# Side-chain swaps in a minibinder against Centrin-1

The target is Centrin-1 from Coemansia.

Target sequence: MKGGGIGNLTYEQRDELREMFDTVDTQCRGYIPVSKLPEIHQALGLEQPSPDMWVRWKASVDPEGTGKMTYERLEDFVSLRYDEMDQNREILSAFRLFKPEANDIKNAQITFADLKRVSAHLGENIPDDELQEMINIADADNSGSVGFADFMRVMRKSGLF

Starting binder sequence: MRFRFSESGEDAEFEAFQLFFLAVLYFEAAEDEERFRRARERQRRAFEEAERRSGNKEFYSQALRRFDELVREFGR

Structure prediction before any mutation:
Amino acid sequence: MKGGGIGNLTYEQRDELREMFDTVDTQCRGYIPVSKLPEIHQALGLEQPSPDMWVRWKASVDPEGTGKMTYERLEDFVSLRYDEMDQNREILSAFRLFKPEANDIKNAQITFADLKRVSAHLGENIPDDELQEMINIADADNSGSVGFADFMRVMRKSGLF
Amino acid sequence: MRFRFSESGEDAEFEAFQLFFLAVLYFEAAEDEERFRRARERQRRAFEEAERRSGNKEFYSQALRRFDELVREFGR
Repeated sequence: MKGGGIGNLTYEQRDELREMFDTVDTQCRGYIPVSKLPEIHQALGLEQPSPDMWVRWKASVDPEGTGKMTYERLEDFVSLRYDEMDQNREILSAFRLFKPEANDIKNAQITFADLKRVSAHLGENIPDDELQEMINIADADNSGSVGFADFMRVMRKSGLF
Repeated sequence: MRFRFSESGEDAEFEAFQLFFLAVLYFEAAEDEERFRRARERQRRAFEEAERRSGNKEFYSQALRRFDELVREFGR
């Protein structure tokens, strides 16, 4: 939850981030180079994004294109990354209910049989041809099943996140 | 409206998550107003039954309000 302070950035996380910023901002100017963003991100142990995402993320902390970011902008960025981690963890927990026995849950795939079992448990009697159509819609890469990335995309469309 | 699912992983709250997943796919698959109406009615009954199983009326009241919003977002 952004802006909650204690809930999304603990006092320890905020203190650590301030220290990282101040270590770069040796002259106490109140800003540091945007080029340091990937190093800070990595030092916080955050999941690596696609290369295209770095362009967008650097622009988000430096919307005027100055090449510099303030502590406030960096803190907002990091808070959003932790919020995303929390949301992904919740979505992963829901995904696990489709594949409770999977050892490698992020590479697990929801099959037709899984979807039929879960829908029946939820009290739905969805015809097989409609269930298959639902899989086809979720299955963006035409793999024949629904992976975690597909599941996340659908869940984000639900508006819960 | 935002839901917060407990990290303790109560099954009833995760059932709502699954129901929203199914609802989105069902509504996207509905090609006409009759299929959409049938999907809406089926999904609403499933939410109501999940509420009965969990006994968590406050949570499912919020879930049903979000479900009604989702129905409006998909239209007709």

Nothing was measured in a lab: every structure and outcome below is a computational prediction.

## Round 1: Y26E+R66S

Binder Tyr26, in helix 1, lay against target Ile126 and Met134 and hydrogen-bonded to Glu130. Binder Arg66, in helix 3, touched target Gly159 and bonded to the backbone of Ser158.

Predicted binding improved, and this variant became the parent sequence. Ser66 made no lasting contact, and Glu26 sat near the like-charged target Glu130. Binder Arg35 gained a salt bridge to Glu130, which may have compensated, but neither swap could be credited alone.

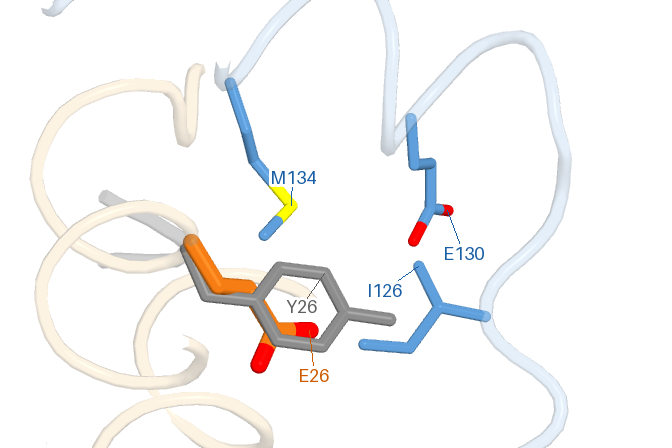
Y26E beside target Ile126, Glu130 and Met134, with the old side chain gray, the new one orange and target residues blue. Here and below, any dashes link polar atoms that lie close in one sampled model; the text counts only contacts that most of the models share.

## Round 2: F14D

Binder Phe14, in helix 1, rested on target Leu97.

The swap reduced predicted binding and was dropped. Asp14 still reached Leu97, but a small charged group was probably a poorer partner for leucine, with no new side-chain bond to compensate.

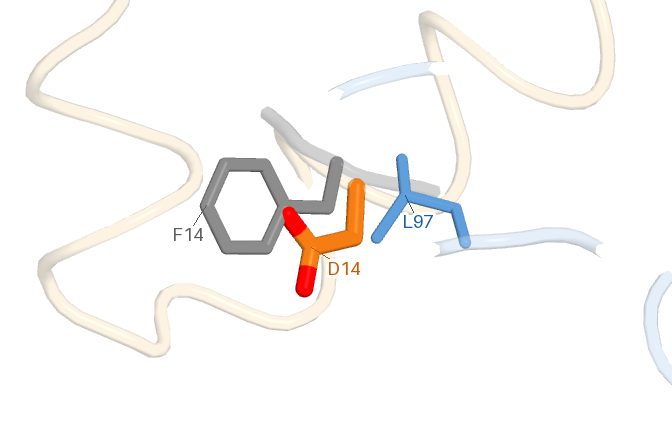
F14D beside target Leu97.

## Round 3: F17L+Q43Y

Binder Phe17, in helix 1, contacted target Ala94, Phe151, Met155 and Phe161. Binder Gln43, in helix 2, only grazed target Leu160.

Predicted binding was essentially unchanged, so the parent sequence stayed. Leu17 kept those contacts except Phe151, while Tyr43 brushed target Ile126 and Met134. A smaller hydrophobic residue seemed able to do most of the ring's work.

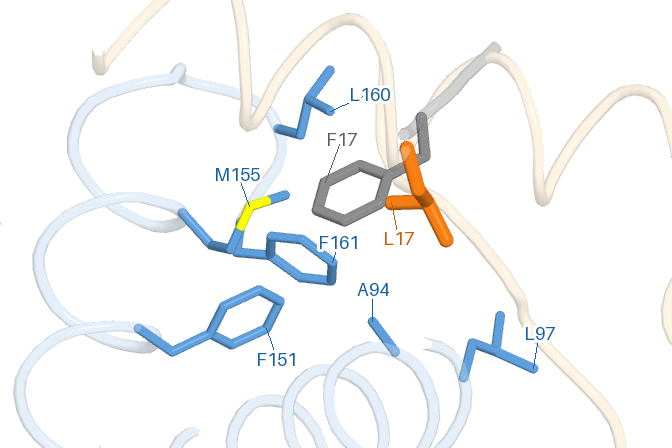
F17L among target Ala94, Phe151, Met155 and Phe161.

## Round 4: F21Y+S66R

Binder Phe21, in helix 1, sat among target Phe98, Phe151 and Met155. Binder Ser66 had no regular partner.

Predicted binding fell sharply, and the pair was discarded. The binder adopted a different pose, with Tyr21 against target Ile126 and Met134 and hydrogen-bonded to Glu130. Arg66 found no stable contact. Losing the aromatic anchor from its hydrophobic pocket was a likely cost, though either swap could have caused the move.

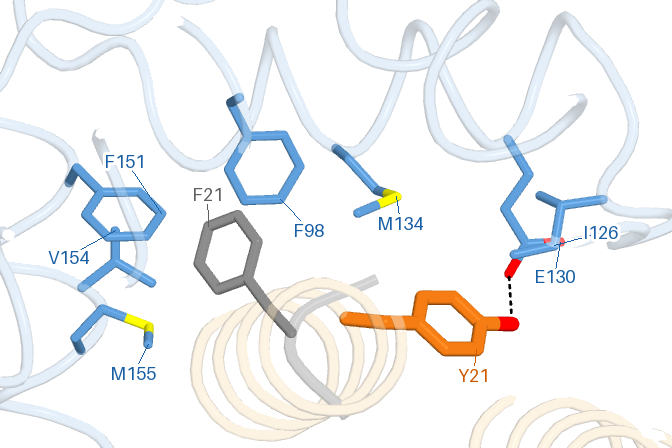
F21Y with target Phe98, Ile126, Glu130, Met134, Phe151 and Met155.

## Round 5: F14D+F17L

Binder Phe14 touched target Leu97, while binder Phe17, about one helical turn along, met target Ala94, Phe151, Met155 and Phe161.

Together the swaps improved predicted binding, giving a new parent sequence. Asp14 kept Leu97 and added a hydrogen bond to target Ser93. Leu17 traded Phe151 for target Glu90. Since F14D alone had been unfavorable, the smaller leucine may have let the helix settle where aspartate could reach a polar partner.

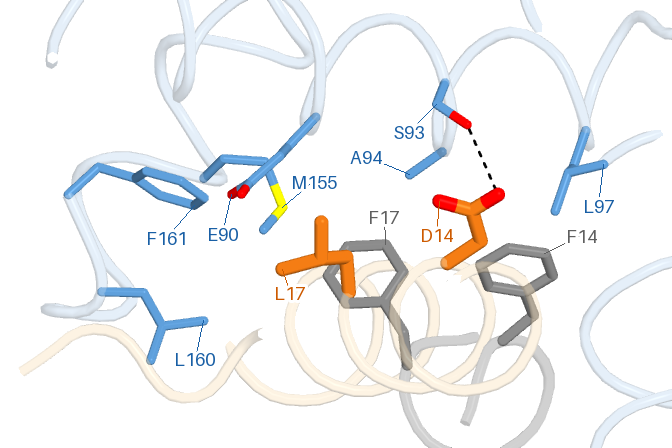
F14D+F17L beside target Glu90, Ser93, Ala94, Leu97, Met155 and Phe161.

## Round 6: F21Y

Binder Phe21 now contacted target Phe98, Phe151, Val154 and Met155.

Predicted binding improved, and the swap joined the parent sequence. The pose shifted, and Tyr21 hydrogen-bonded to target Glu90 while nestling among Ile91, Ala94, Phe98, Phe151, Met155 and Phe161. Binder Leu17 moved from target Met155 and Phe161 toward Ser93 and Leu97.

Tyrosine can fill a hydrophobic pocket while its hydroxyl bonds to a polar group at the rim. Leu17 may have allowed room that Phe17 denied in round 4, although positions 14 and 66 also differed then.

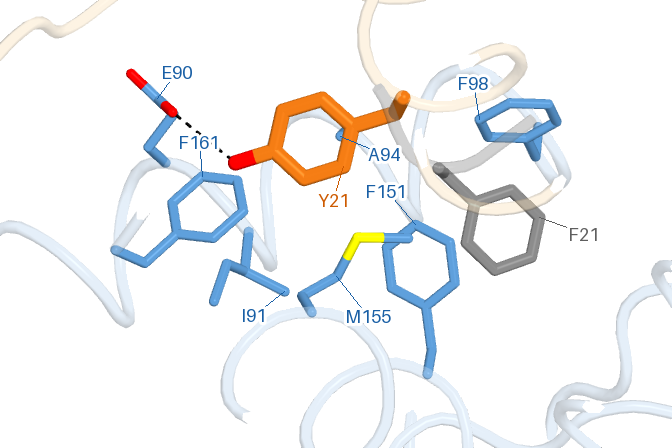
F21Y among target Glu90, Ile91, Ala94, Phe98, Phe151, Met155 and Phe161.

## Round 7: A29H+F74W

Binder Ala29, in helix 1, fitted against target Glu133, Met134 and Ile137. Binder Phe74, in helix 3, touched target Gly159.

A large reduction in predicted binding ruled out this pair. The binder could not be placed reliably, so its new contacts were unknown. Both swaps added bulk, and histidine in an alanine-sized space was one plausible problem.

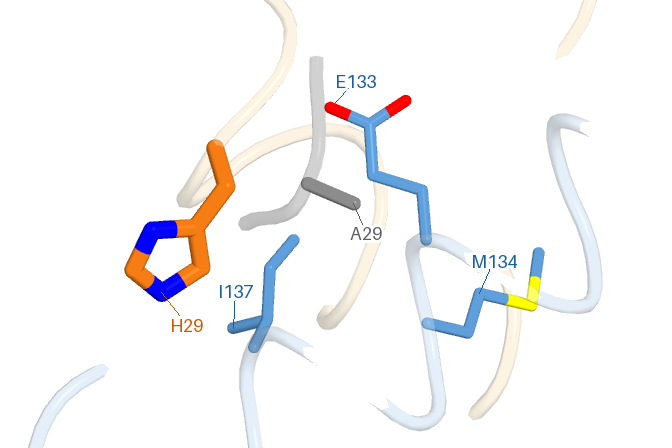
A29H beside target Glu133, Met134 and Ile137.

## Round 8: L22I+R42Q

Binder Leu22, in helix 1, contacted target Phe98, Ser119 and Ile126. Binder Arg42, in helix 2, leaned on target Ile126 and formed a salt bridge with Glu124.

Predicted binding was greatly reduced, and the parent sequence was retained. In a shifted pose, Ile22 merely skimmed target Leu160 and Gln42 had no consistent partner. Isoleucine's branch near the backbone, the lost positive charge, or both may have unseated the binder.

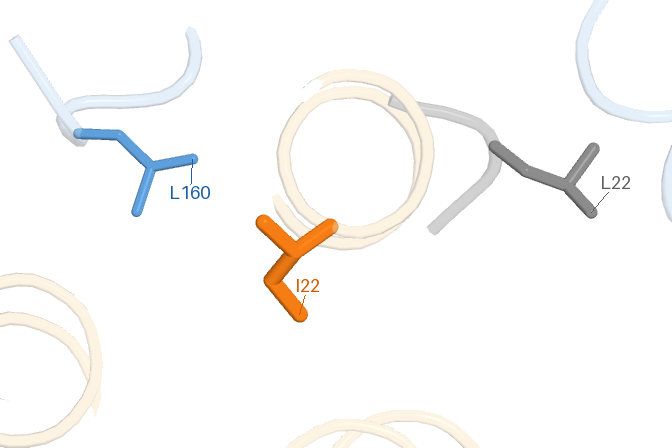
L22I with target Leu160, the old binder overlaid on the new pose.

## Round 9: R4L

Binder Arg4, in the N-terminal loop, touched target Asp86.

The swap left predicted binding about level and was not kept. Leu4 contacted target Glu90 and Phe161, and its backbone hydrogen-bonded to Glu90. Binder Met1 lost its hold on Phe161, so the loop appeared to exchange one contact for another.

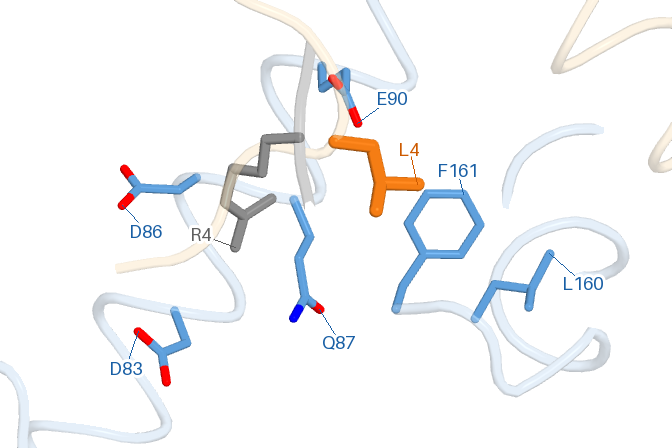
R4L near target Asp86, Glu90 and Phe161.

## Round 10: L17F

Binder Leu17 lay along target Glu90, Ser93, Ala94 and Leu97.

Restoring phenylalanine reduced predicted binding steeply, so leucine stayed. The pose shifted, Phe17 reached target Phe98, Phe151 and Met155, and binder Tyr21 lost its hydrogen bond to target Glu90. The two rings probably competed for one pocket, which would also fit round 4, where both were present.

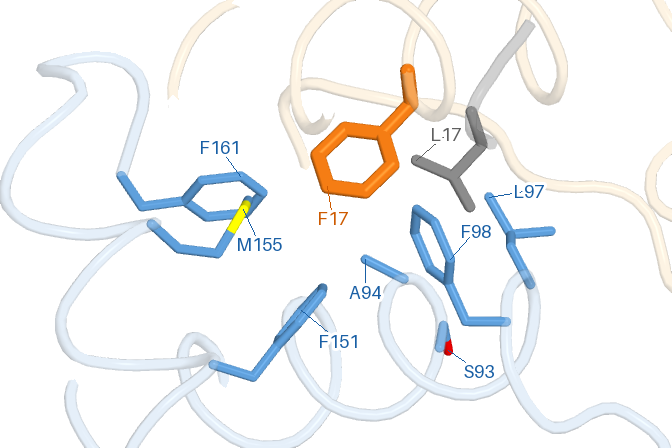
L17F among target Ala94, Leu97, Phe98, Phe151 and Met155.

## Round 11: L25Y+E26V

In helix 1, binder Leu25 contacted target Leu115, Met134 and Met155. Binder Glu26 touched target Met134 and sat near the like-charged Glu130.

Predicted binding dropped heavily, and neither swap was kept. No trustworthy pose emerged. Tyrosine may have been too large for the leucine's space, and valine is a poor helix former, but their effects could not be separated.

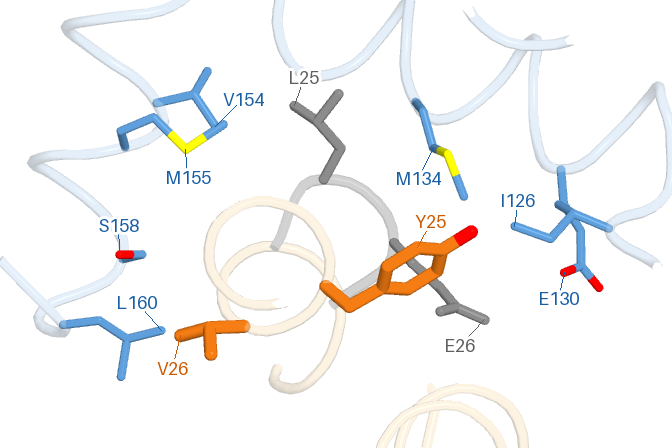
L25Y+E26V overlaid on the parent's pose, with target Glu130, Met134 and Met155.

## Round 12: E7Q+L25V

Binder Glu7, in the N-terminal loop, formed a salt bridge with target Arg89. Binder Leu25 reached target Leu115, Met134 and Met155.

This pair reduced predicted binding and was set aside. Gln7 had no dependable contact. As the pose shifted, Val25 kept Met134 but exchanged its other partners for target Ile137 and Val154. Both the missing charge and valine's shorter reach could have contributed.

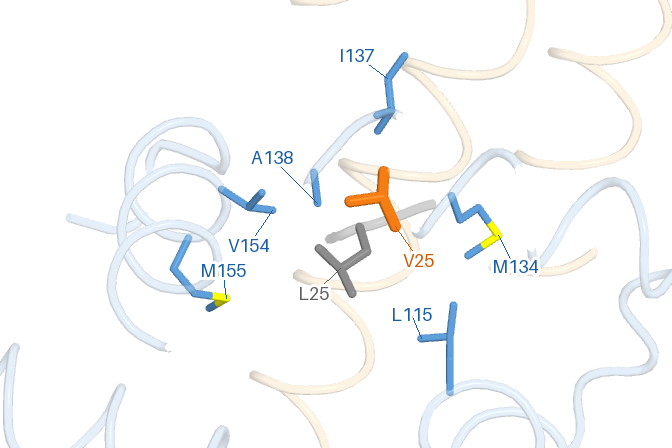
L25V among target Leu115, Met134, Ile137, Val154 and Met155.

## Round 13: F5I+E28F

Binder Phe5, in the N-terminal loop, rested on target Glu90 and bonded to it through the backbone. Binder Glu28, in helix 1, lay against target Ile137, Val154 and Ser158.

The variant was rejected, with much reduced predicted binding. Phe28 kept those neighbors and added target Lys157, but Ile5 lost its hold. Binder Glu7 and Tyr21 also lost their bonds to target Arg89 and Glu90, respectively. That disruption may have mattered, though it could not be traced to one swap.

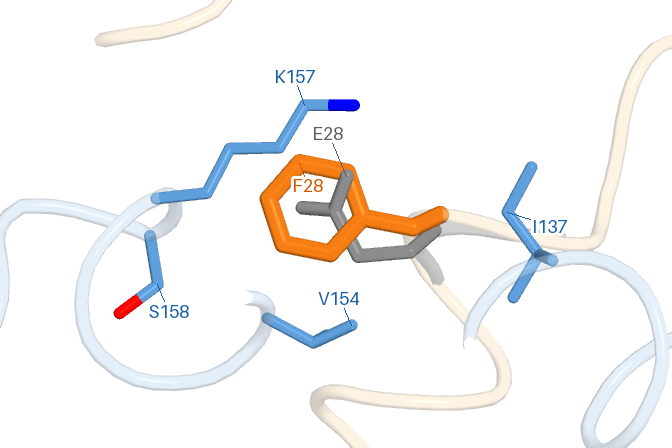
E28F beside target Ile137, Val154, Lys157 and Ser158.

## Round 14: E28L+F74L

Binder Glu28 contacted target Ile137, Val154 and Ser158, and binder Phe74 touched target Gly159.

Predicted binding was far lower, leaving the parent sequence in place. The model gave no reliable placement, so contacts could not explain the loss. Like round 13, this variant lacked the negative charge at position 28, but again a second swap clouded the comparison.

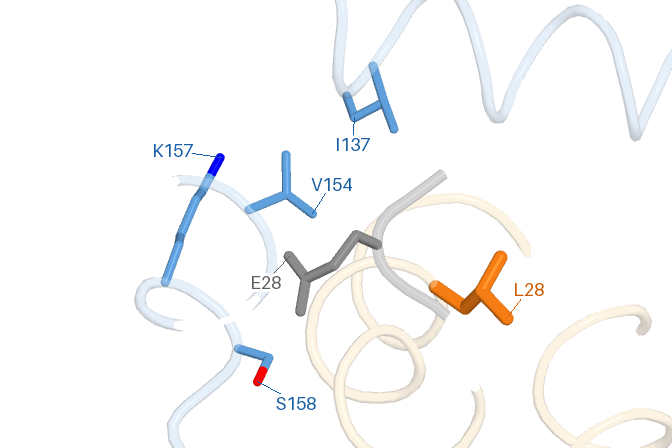
E28L overlaid on the parent's pose, with target Ile137, Val154, Lys157 and Ser158.

## Round 15: E28Q

Binder Glu28, still beside target Ile137, Val154 and Ser158, was replaced with its uncharged amide counterpart.

This single swap greatly reduced predicted binding and was discarded. The pose became too uncertain to interpret. Because glutamine nearly matches glutamate in shape, charge was the likely issue. Glu28 had formed a salt bridge with target Lys157 in the starting design, and a looser attraction may have persisted in the parent sequence.

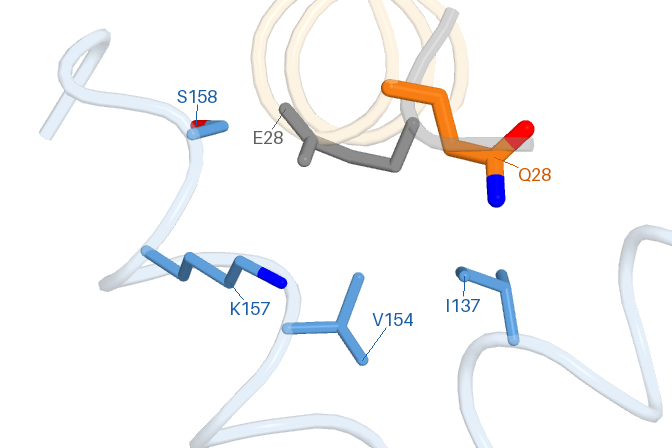
E28Q overlaid on the parent's pose, with target Ile137, Val154, Lys157 and Ser158.

## Round 16: R40K+L70F

Binder Arg40, in helix 2, just brushed target Leu160, while binder Leu70, in helix 3, pressed against it.

Predicted binding declined markedly, and the pair was dropped. Phe70 still met Leu160, and Lys40 had no steady partner. Elsewhere, binder Glu15 lost its hydrogen bond to target His121, and binder Leu25 lost target Leu115. The larger ring may have nudged helix 1, but the local contacts explained little.

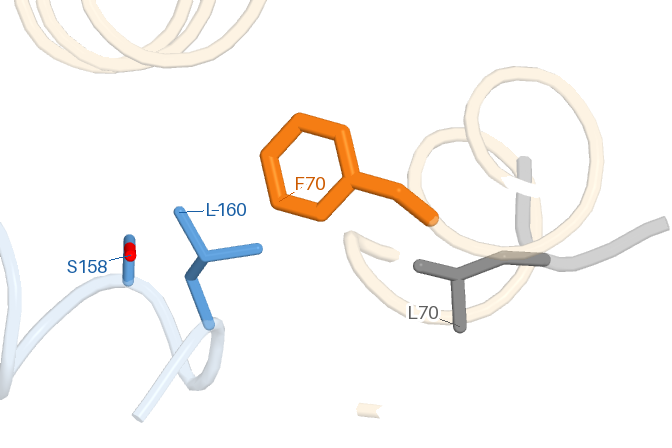
L70F near target Ser158 and Leu160, the old binder overlaid on the new pose.

## Round 17: L17H+E28R

Binder Leu17 contacted target Glu90, Ser93, Ala94 and Leu97. Binder Glu28 contacted target Ile137, Val154 and Ser158.

Predicted binding was strongly reduced, so the parent sequence stood. His17 only grazed Leu97, and binder Tyr21 lost its bond to Glu90. Arg28 lay against Ile137 and the positively charged target Lys157. Poorer hydrophobic packing and charge repulsion were both plausible causes.

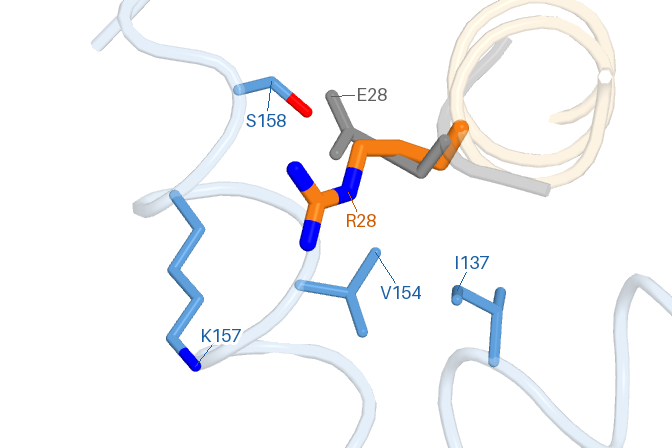
E28R beside target Ile137, Val154, Lys157 and Ser158.

## The resulting design

The best design came from round 6 and carried F14D+F17L+F21Y+Y26E+R66S. Its predicted binding was greatly improved over the start, and its interface was modelled with confidence.

Final binder sequence: MRFRFSESGEDAEDEALQLFYLAVLEFEAAEDEERFRRARERQRRAFEEAERRSGNKEFYSQALRSFDELVREFGR

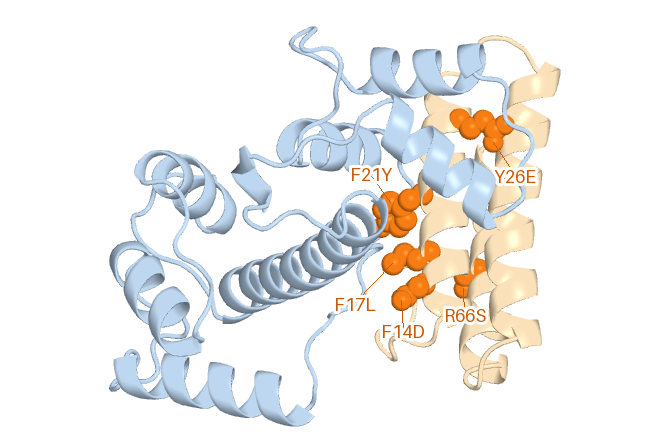
The whole final complex, with the target pale blue, the binder pale orange and side chains differing from the start as orange spheres.

## What this target wants from a binder

The predictions favor an interface centered on binder helix 1. Tyrosine at position 21 anchors it among target Phe98, Phe151 and Met155 while bonding to Glu90. That arrangement appears to need a compact hydrophobic neighbor, leucine, at position 17. Aspartate at 14 helped only alongside that leucine, and position 28 strongly favors glutamate.

Evidence from paired swaps is less certain, but supports keeping binder Leu22, Leu25 and a small residue at 29 along the hydrophobic groove, with Phe5, Leu70 and Phe74 at its edges. It also favors complementary charges at the rim: binder Glu7 toward target Arg89, and binder Arg42 toward target Glu124.

The predictions argue against aromatic rings at both 17 and 21, and against neutralizing or reversing the charge at 28. Added bulk at 25, 29 or 70 and beta-branched residues at 22 or 25 also call for caution.